Biochemist: The target is the Antitoxin Xre/MbcA/ParS-like toxin-binding domain-containing protein from Frondihabitans.

Target sequence: MTDEDLGSWDEYVGPFYDTAGVLRLLRMSANDLESLVKIQGVLRLITGDGMVVYPAFQFGSDGTPLPHLREALNCLNSSPSHGWGDALWLNAPEDDLDGLTPAQALRTDRFEEALLFASQAGSVRLS

Starting minibinder: SNMTLEEFVEESEKAVEAMSPEERENFRAIWYSPDGDLIFLAKSVEGFLKQLETLKEIEKQAQ

The predicted pose of the binder on its target:
């Protein structure tokens, strides 16, 4: 990842945990974390320099992962190449959500509305 | 670990607000939170402030 790529993406989705930080936060083994990543229970990203990072916005301060993340990624038509784009989308304030980000809305009674917006964004990816 | 995360956020915001236009244009940061668990990667003042804002929102959810 070039300086511009790093500055464009990670600035808008950070701060981050590294792997050791997530293991401490979630109080789980590395194998359990790998399983959670595989089922899209958490987002794992890699910087251009090869650093493995996890956007902090997807965890509550108590470590609670985003509910409905897998559903949102499915609605977005996510693929392995979309990770940073997914994170950017999830953390971008949305006027139609009264300034909440989709990630914030997923934690509330408005989660179905956030999933609808994810579907709309995902259909653009397919067309 | 002598500074709370809240104090870190406040001091960081003050430091950035005090920057000259030249300092802002040369802004680059890889910062670790006081306990070392959080990593701030930023190439602009705006990006760094966004990350601080995200952290504040996470803390609100804990209340």
């Amino acid at each position: 990842m070039t300086d511009e790529d790093l500055g464009s993406w990670d600035e808008y989705v950070g701060p981050f945990y590294d792997t050791a930080g997530v293991l401490r936060l979630l109080r789980m083994s590395a194998n359990d974390l790998e399983s959670l990543v595989k089922i899209q229970g958490v987002l794992r990203l890699i910087t251009g320099d090869g650093m493995v990072v996890y956007p902090a916005f997807q965890f509550g301060s108590d470590g609670t992962p985003l509910p409905h993340l897998r559903e949102a990624l499915n609605c977005l038509n996510s693929s392995p190449s979309h990770g940073w784009g997914d994170a950017l989308w999830l953390n971008a304030p949305e006027d139609d959500l009264d300034g909440l980000t989709p990630a914030q809305a997923l934690r509330t009674d408005r989660f179905e509305e956030a999933l609808l917006f994810a579907s709309q964004a995902g259909s653009v990816r397919l067309s | 670990s002598n500074m709370t995360l809240e104090e870190f956020v406040e001091e960081s915001e003050k430091a950035v607000e005090a920057m000259s236009p030249e300092e802002r244009e040369n802004f680059r940061a890889i910062w670790y939170s006081p306990d070392g668990d959080l990593i701030f990667l930023a190439k602009s003042v705006e990006g760094f402030l966004k990350q601080l804002e995200t952290l504040k929102e996470i803390e609100k959810q804990a209340q």

Structural biologist: All the structures and binding effects here are computed, and none has been checked by experiment.

Biochemist: The first mutant changes the binder's Leu41 to Met, in strand 2, and Lys43 to Glu, in the following loop. What happens?

Structural biologist: Predicted binding is about the same, so the starting design remains our template. Met41 keeps the target's Phe16 and trades its Asp10 for Thr47 and Met51. Glu43 leaves the target's Leu6, and its backbone hydrogen bond moves from Glu11 to Asp10. These exchanges may roughly cancel.

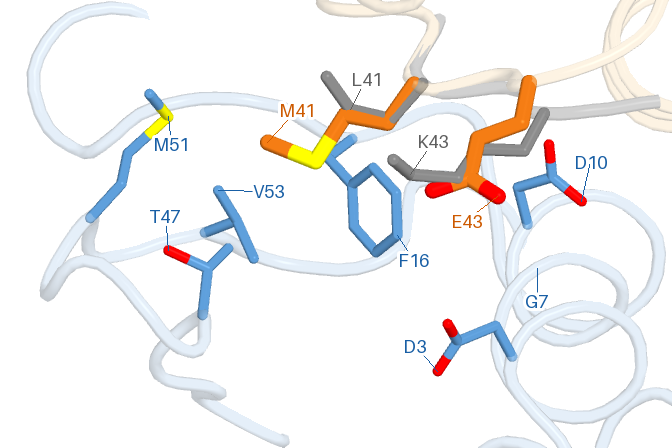
Leu41 to Met and Lys43 to Glu near the target's Asp10 and Phe16, with old side chains gray, new ones orange and target residues blue. Throughout, dashed lines are the polar contacts of just the one model drawn; the text counts only contacts that most of the models share.

Biochemist: What about Lys43 to Asn, with Gly47 to Lys in helix 3?

Structural biologist: The modelled interaction gets weaker, and we keep the template. There, Lys43 rests against the target's Leu6, and Gly47 just grazes its Glu11. The mutant has no reliable placement, so I can't say which change matters.

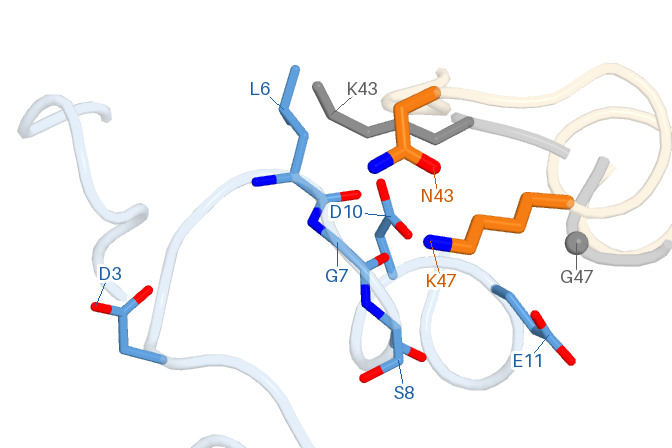
Lys43 to Asn and Gly47 to Lys, with the target's Leu6, Asp10 and Glu11.

Biochemist: And Phe40 to Pro in strand 2, with Gln51 to Lys in helix 3?

Structural biologist: That is predicted to diminish binding sharply, so neither stays. Both original residues lie against the target's Pro15, and Gln51 also meets its Glu11 and Gly14. The mutant's position is uncertain, but proline lacks an amide hydrogen and could distort the strand that pairs with the target.

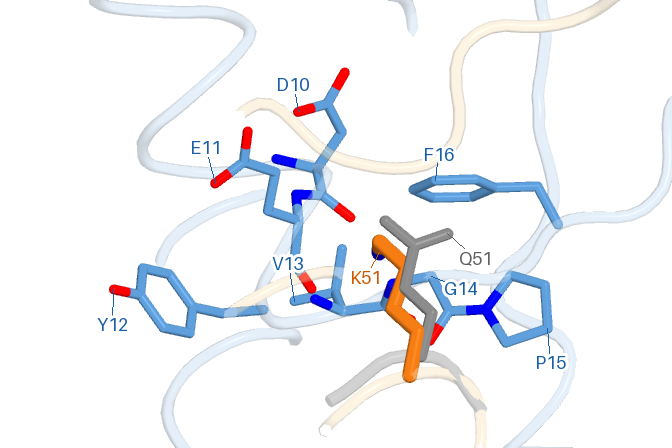
Gln51 to Lys, overlaid on the template's pose, near the target's Glu11, Gly14 and Pro15.

Biochemist: Suppose loop residue Asp37 goes to Tyr, and Leu41 to Phe.

Structural biologist: Expected affinity hardly moves, and the template stands. Tyr37 gives up a salt bridge to the target's Arg24, but packs against its Ala20, Gly21 and Arg24 and makes a backbone hydrogen bond with Asp18. Phe41 extends to the target's Thr47, Met51 and Val53. The added packing may only offset what is lost.

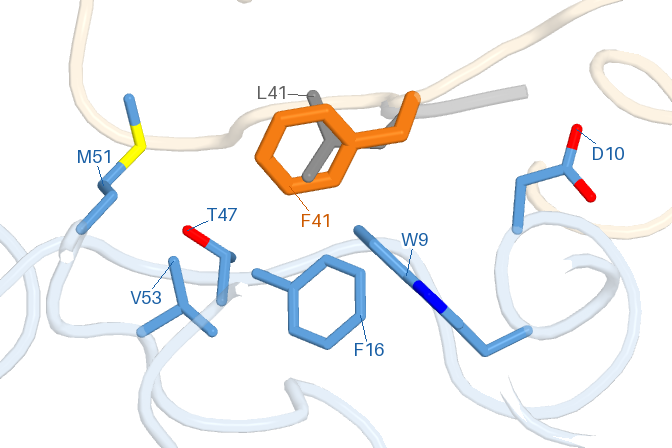
Leu41 to Phe among the target's Phe16, Thr47, Met51 and Val53.

Biochemist: How about Ala42 to Val in strand 2, and Glu57 to Val in helix 3?

Structural biologist: Binding is predicted to stay much as it is, so we adopt neither. Val42 loses alanine's faint touch on the target's Glu11, while Val57 turns a glancing contact with its Gln104 into packing. Both positions seem peripheral.

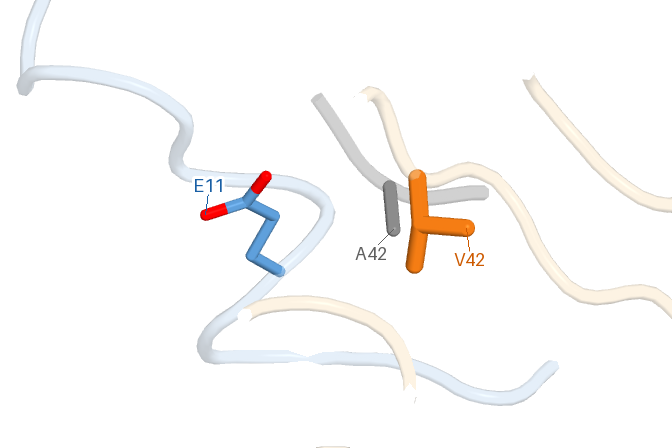
Ala42 to Val beside the target's Glu11.

Biochemist: What do Lys50 to Met and Glu59 to Leu do, both in helix 3?

Structural biologist: They are predicted to boost binding greatly, and this mutant becomes the template. The contacts don't explain it well: Met50 lies against the target's Tyr12, as lysine does, and position 59 makes no lasting contact either way. Uncharged methionine may suit the aromatic ring better, or leucine may stabilize the helix. The binder's Thr54 also loses its hydrogen bond to the target's Asn91, so that bond looks dispensable.

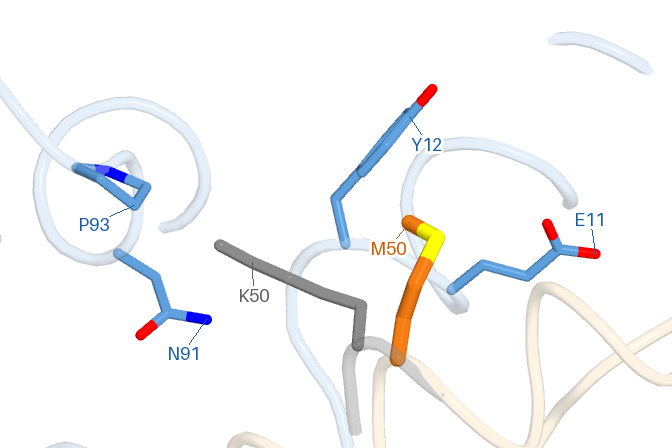
Lys50 to Met near the target's Glu11 and Tyr12.

Biochemist: On that template, what about Gly47 to Asn and Leu55 to Gly, in the same helix?

Structural biologist: The pair is expected to reduce affinity and is set aside. Asn47 reaches the target's Tyr12, while position 55 still only brushes its Pro15. The binder shifts, costing Lys43 its backbone hydrogen bond to the target's Glu11 and Gln51 its packing there. Asparagine's bulk might displace the helix, or the new glycine might loosen it.

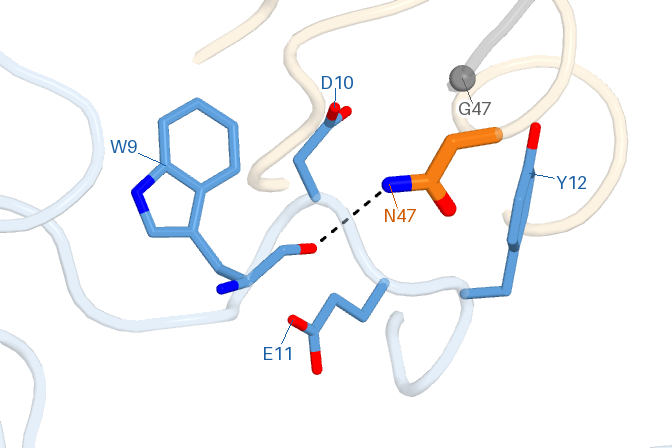
Gly47 to Asn beside the target's Glu11 and Tyr12.

Biochemist: And Phe40 to Leu with Gln51 to His?

Structural biologist: The modelled interaction gets much weaker, so the template holds. No dependable pose emerges. Leucine keeps the hydrophobicity and histidine can hydrogen bond, so I suspect the fit around the target's Pro15 depends on shape too.

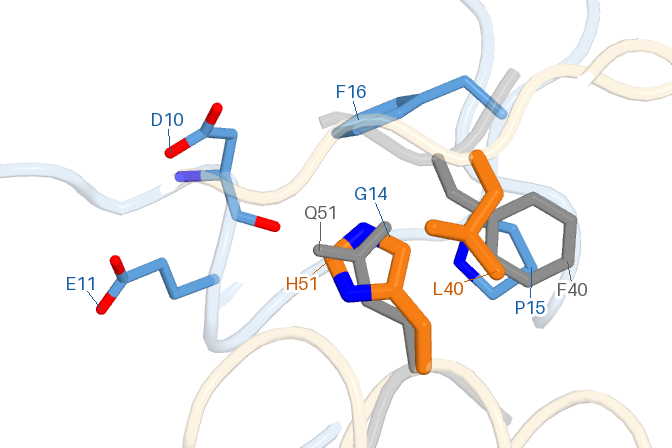
Phe40 to Leu and Gln51 to His around the target's Gly14 and Pro15.

Biochemist: What if Leu41 to Met is paired with Thr54 to Ile, in helix 3?

Structural biologist: Expected affinity falls steeply, and both are dropped. The mutant can't be placed with confidence. Met41 appears tolerated in the first mutant, which casts suspicion on Ile54, though the background differs. Thr54 sits against the target's Pro15, where a larger side chain may not fit.

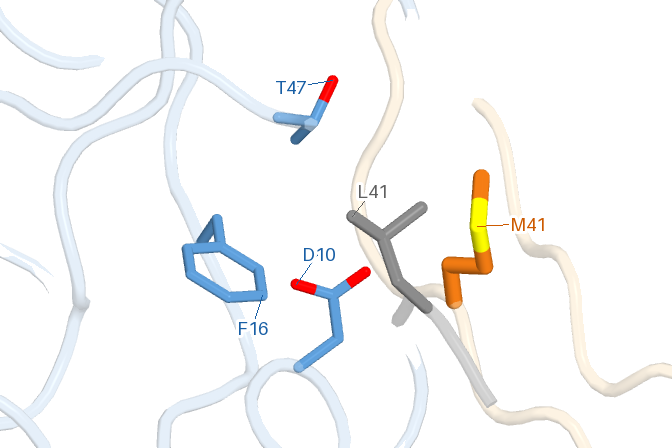
Leu41 to Met, superimposed on the template's pose, with the target's Asp10, Phe16 and Thr47.

Biochemist: How does Phe40 to His fare with Gln51 to Tyr?

Structural biologist: It is predicted to diminish binding severely, and we stay with the template. The binding geometry is unresolved. Histidine offers the target's Pro15 a smaller, more polar ring, and tyrosine could crowd its Gly14, but either might be responsible.

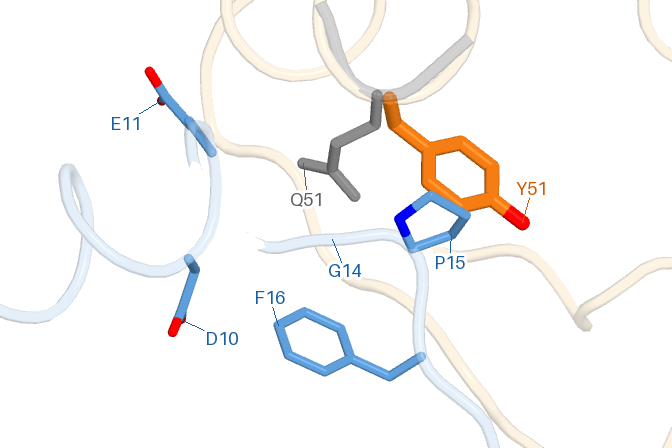
Gln51 to Tyr, laid onto the template's pose, near the target's Glu11, Gly14 and Pro15.

Biochemist: What about Ala15 to Glu in helix 1, with Leu41 to Arg?

Structural biologist: This is expected to enhance affinity greatly, and it becomes the new template. Arg41 keeps leucine's packing on the target's Asp10 and Phe16, adds Leu6 and Thr47, and forms salt bridges with Asp10 and Asp49. Its long stem suits the nonpolar surface, while its positive tip meets the acids. The binder's Lys43 now also hydrogen bonds to the backbone of the target's Leu6. Position 15 makes no persistent contact, so arginine is the likelier cause, though it isn't tested alone.

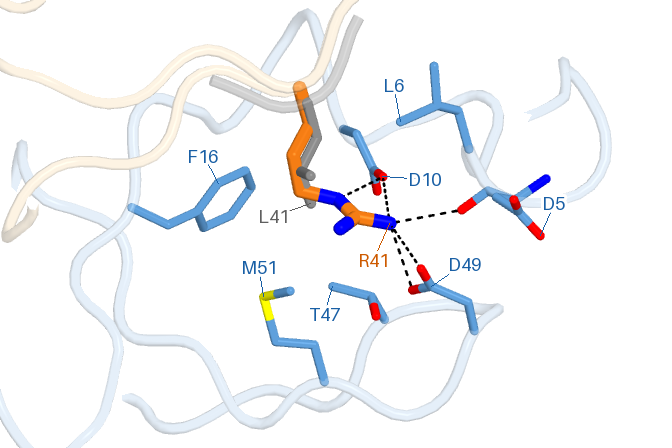
Leu41 to Arg among the target's Leu6, Asp10, Phe16, Thr47 and Asp49.

Biochemist: From there, what do loop residue Leu38 to Phe and Phe40 to Ser do?

Structural biologist: The modelled interaction gets far weaker, so neither is kept. Phe38 holds the target's Tyr17 but lets go of Pro15, and Ser40 makes no stable contact. The binder's Leu55 moves against that proline, apparently without making up for the lost hydrophobic cover.

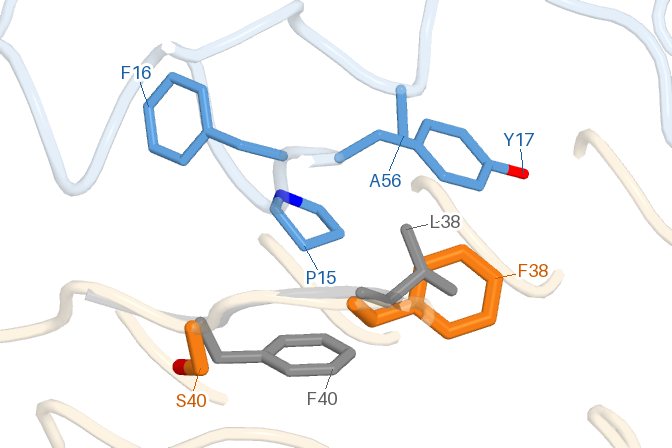
Leu38 to Phe and Phe40 to Ser near the target's Pro15 and Tyr17.

Biochemist: And Ala42 to Thr with Lys43 to Tyr?

Structural biologist: They are expected to reduce affinity, leaving the template in place. Thr42, like alanine, only skims the target. Tyr43 keeps the backbone hydrogen bond to the target's Glu11 and leans against that residue, but loses lysine's packing and hydrogen bond at Leu6. Arg41 comes away from Leu6 too, so I infer a looser hold on that loop.

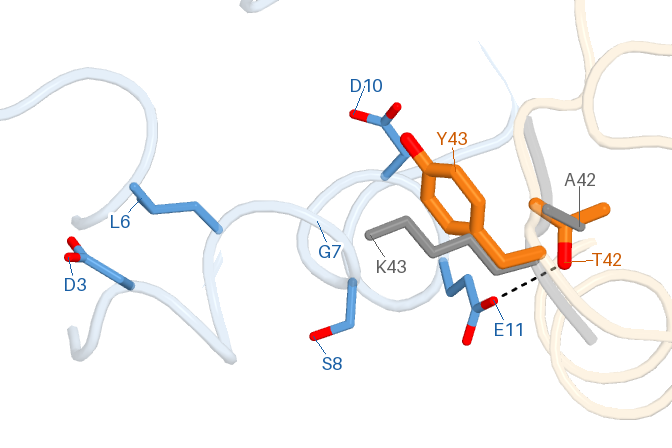
Ala42 to Thr and Lys43 to Tyr, with the target's Leu6 and Glu11.

Biochemist: What if Phe40 to His comes with Gln51 to Met?

Structural biologist: Predicted binding drops heavily, and the template is unchanged. The model settles on no convincing arrangement. Methionine is close to glutamine in size but lacks its polar amide, which may matter beside the target's Glu11 and Gly14. With Phe40 also replaced, that remains a guess.

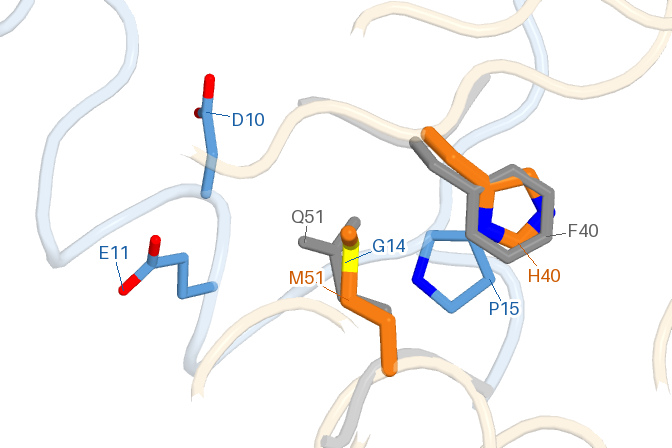
Phe40 to His and Gln51 to Met by the target's Glu11, Gly14 and Pro15.

Biochemist: How about Arg41 to Asn, with Ala62 to Gly near the C-terminus?

Structural biologist: That is predicted to diminish binding greatly, so we keep the template. Asn41 hydrogen bonds to the target's Asp10, but is short and neutral, losing the salt bridges and the packing on Leu6, Phe16 and Thr47. The binder's Lys43 also releases Leu6. A new backbone hydrogen bond from Gly62 to the target's Ser61 seems little compensation.

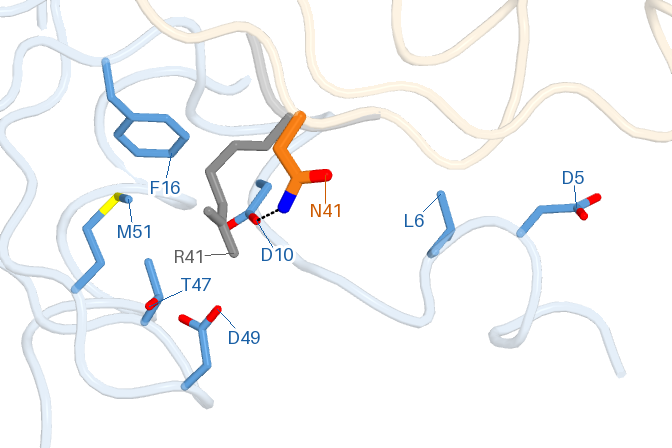
Arg41 to Asn near the target's Asp10, Phe16 and Asp49.

Biochemist: And Leu38 to Gly with that same Ala62 to Gly?

Structural biologist: The modelled interaction weakens markedly, and the mutant is discarded. Position 62 stays in light touch with the target's Ser61, while Gly38 has no side chain to replace leucine's packing on its Pro15 and Tyr17. That loss, perhaps with a floppier loop, is the likelier explanation.

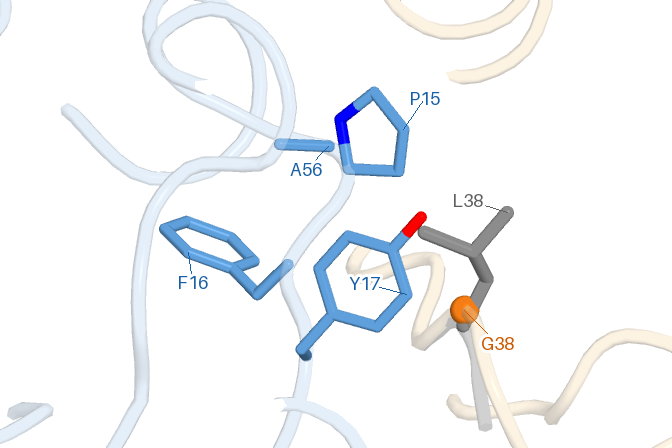
Leu38 to Gly beside the target's Pro15, Phe16 and Tyr17.

Biochemist: What about Arg41 to Ala, with Gln61 to Thr in helix 3?

Structural biologist: A large fall in affinity is expected, so the template stays. Ala41 meets only the target's Trp9, giving up the salt bridges and arginine's broad packing. Thr61 gains a hydrogen bond to the backbone of the target's Ser61. Together with the asparagine mutant, this suggests that reach and charge both count at position 41.

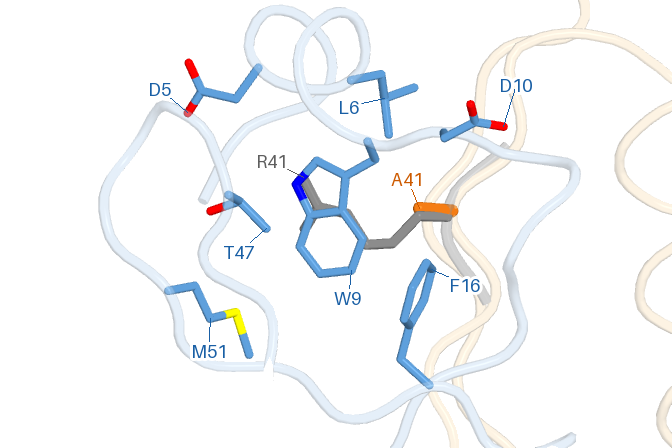
Arg41 to Ala near the target's Trp9, Asp10 and Phe16.

Biochemist: And Lys43 to Arg with Gln51 to Met?

Structural biologist: These are predicted to diminish binding strongly, and neither is carried forward. No trustworthy pose shows whether arginine preserves lysine's hold on the target's Leu6. Every mutant replacing Gln51 fares similarly, here even with Phe40 intact, which points to the glutamine without isolating it.

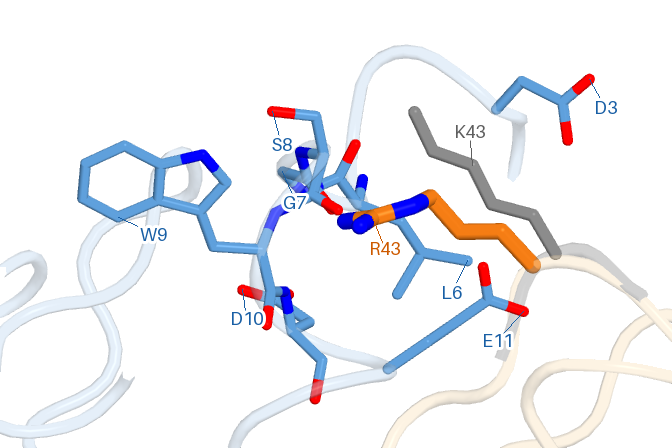
Lys43 to Arg, overlaid on the template's pose, near the target's Leu6, Asp10 and Glu11.

Biochemist: Which design comes out best overall?

Structural biologist: The template carrying Ala15 to Glu, Leu41 to Arg, Lys50 to Met and Glu59 to Leu. Its interface is confidently modelled, and it is predicted to bind far better than the starting design.

Final sequence: SNMTLEEFVEESEKEVEAMSPEERENFRAIWYSPDGDLIFRAKSVEGFLMQLETLKEILKQAQ

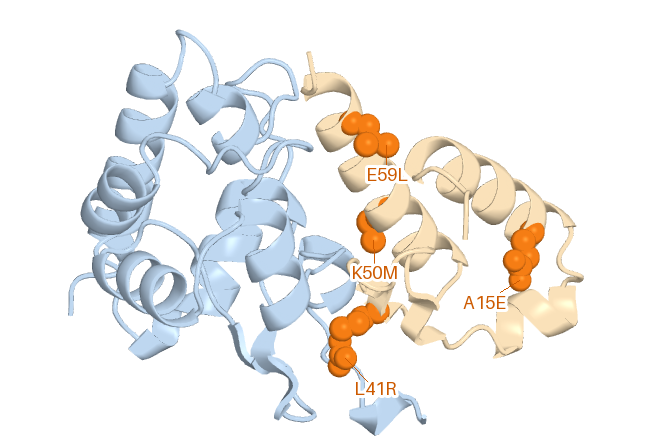
The whole final complex, with the target pale blue, the binder pale orange and side chains that differ from the start as orange spheres.

Biochemist: So what does this target want from a binder?

Structural biologist: The predictions favor a close fit around its Pro15, made by the binder's hydrophobic Leu38 and Phe40, polar Gln51 and compact Thr54. Alongside, the binder's Ile39 pairs backbone to backbone with the target's Phe16. Position 41 does best with a long, positive side chain, arginine, which covers nonpolar surface and reaches the target's Asp10 and Asp49.

Around that center, they favor Lys43 holding the target's Leu6, and Met50 against its Tyr12, though the methionine's benefit can't be separated from that of Leu59. The design also retains Asp37 bridging to the target's Arg24, Ser44 hydrogen bonding to its Glu11 and Ile58 resting on its Ala56 and Phe57, none tested individually.

Since all changes come in pairs, the cautions are inferences. The predictions disfavor replacing Phe40 or Gln51, shrinking positions 38 or 41, enlarging Gly47 or Thr54, and adding contacts at the edges at the expense of the fit around the target's Pro15 and Asp10.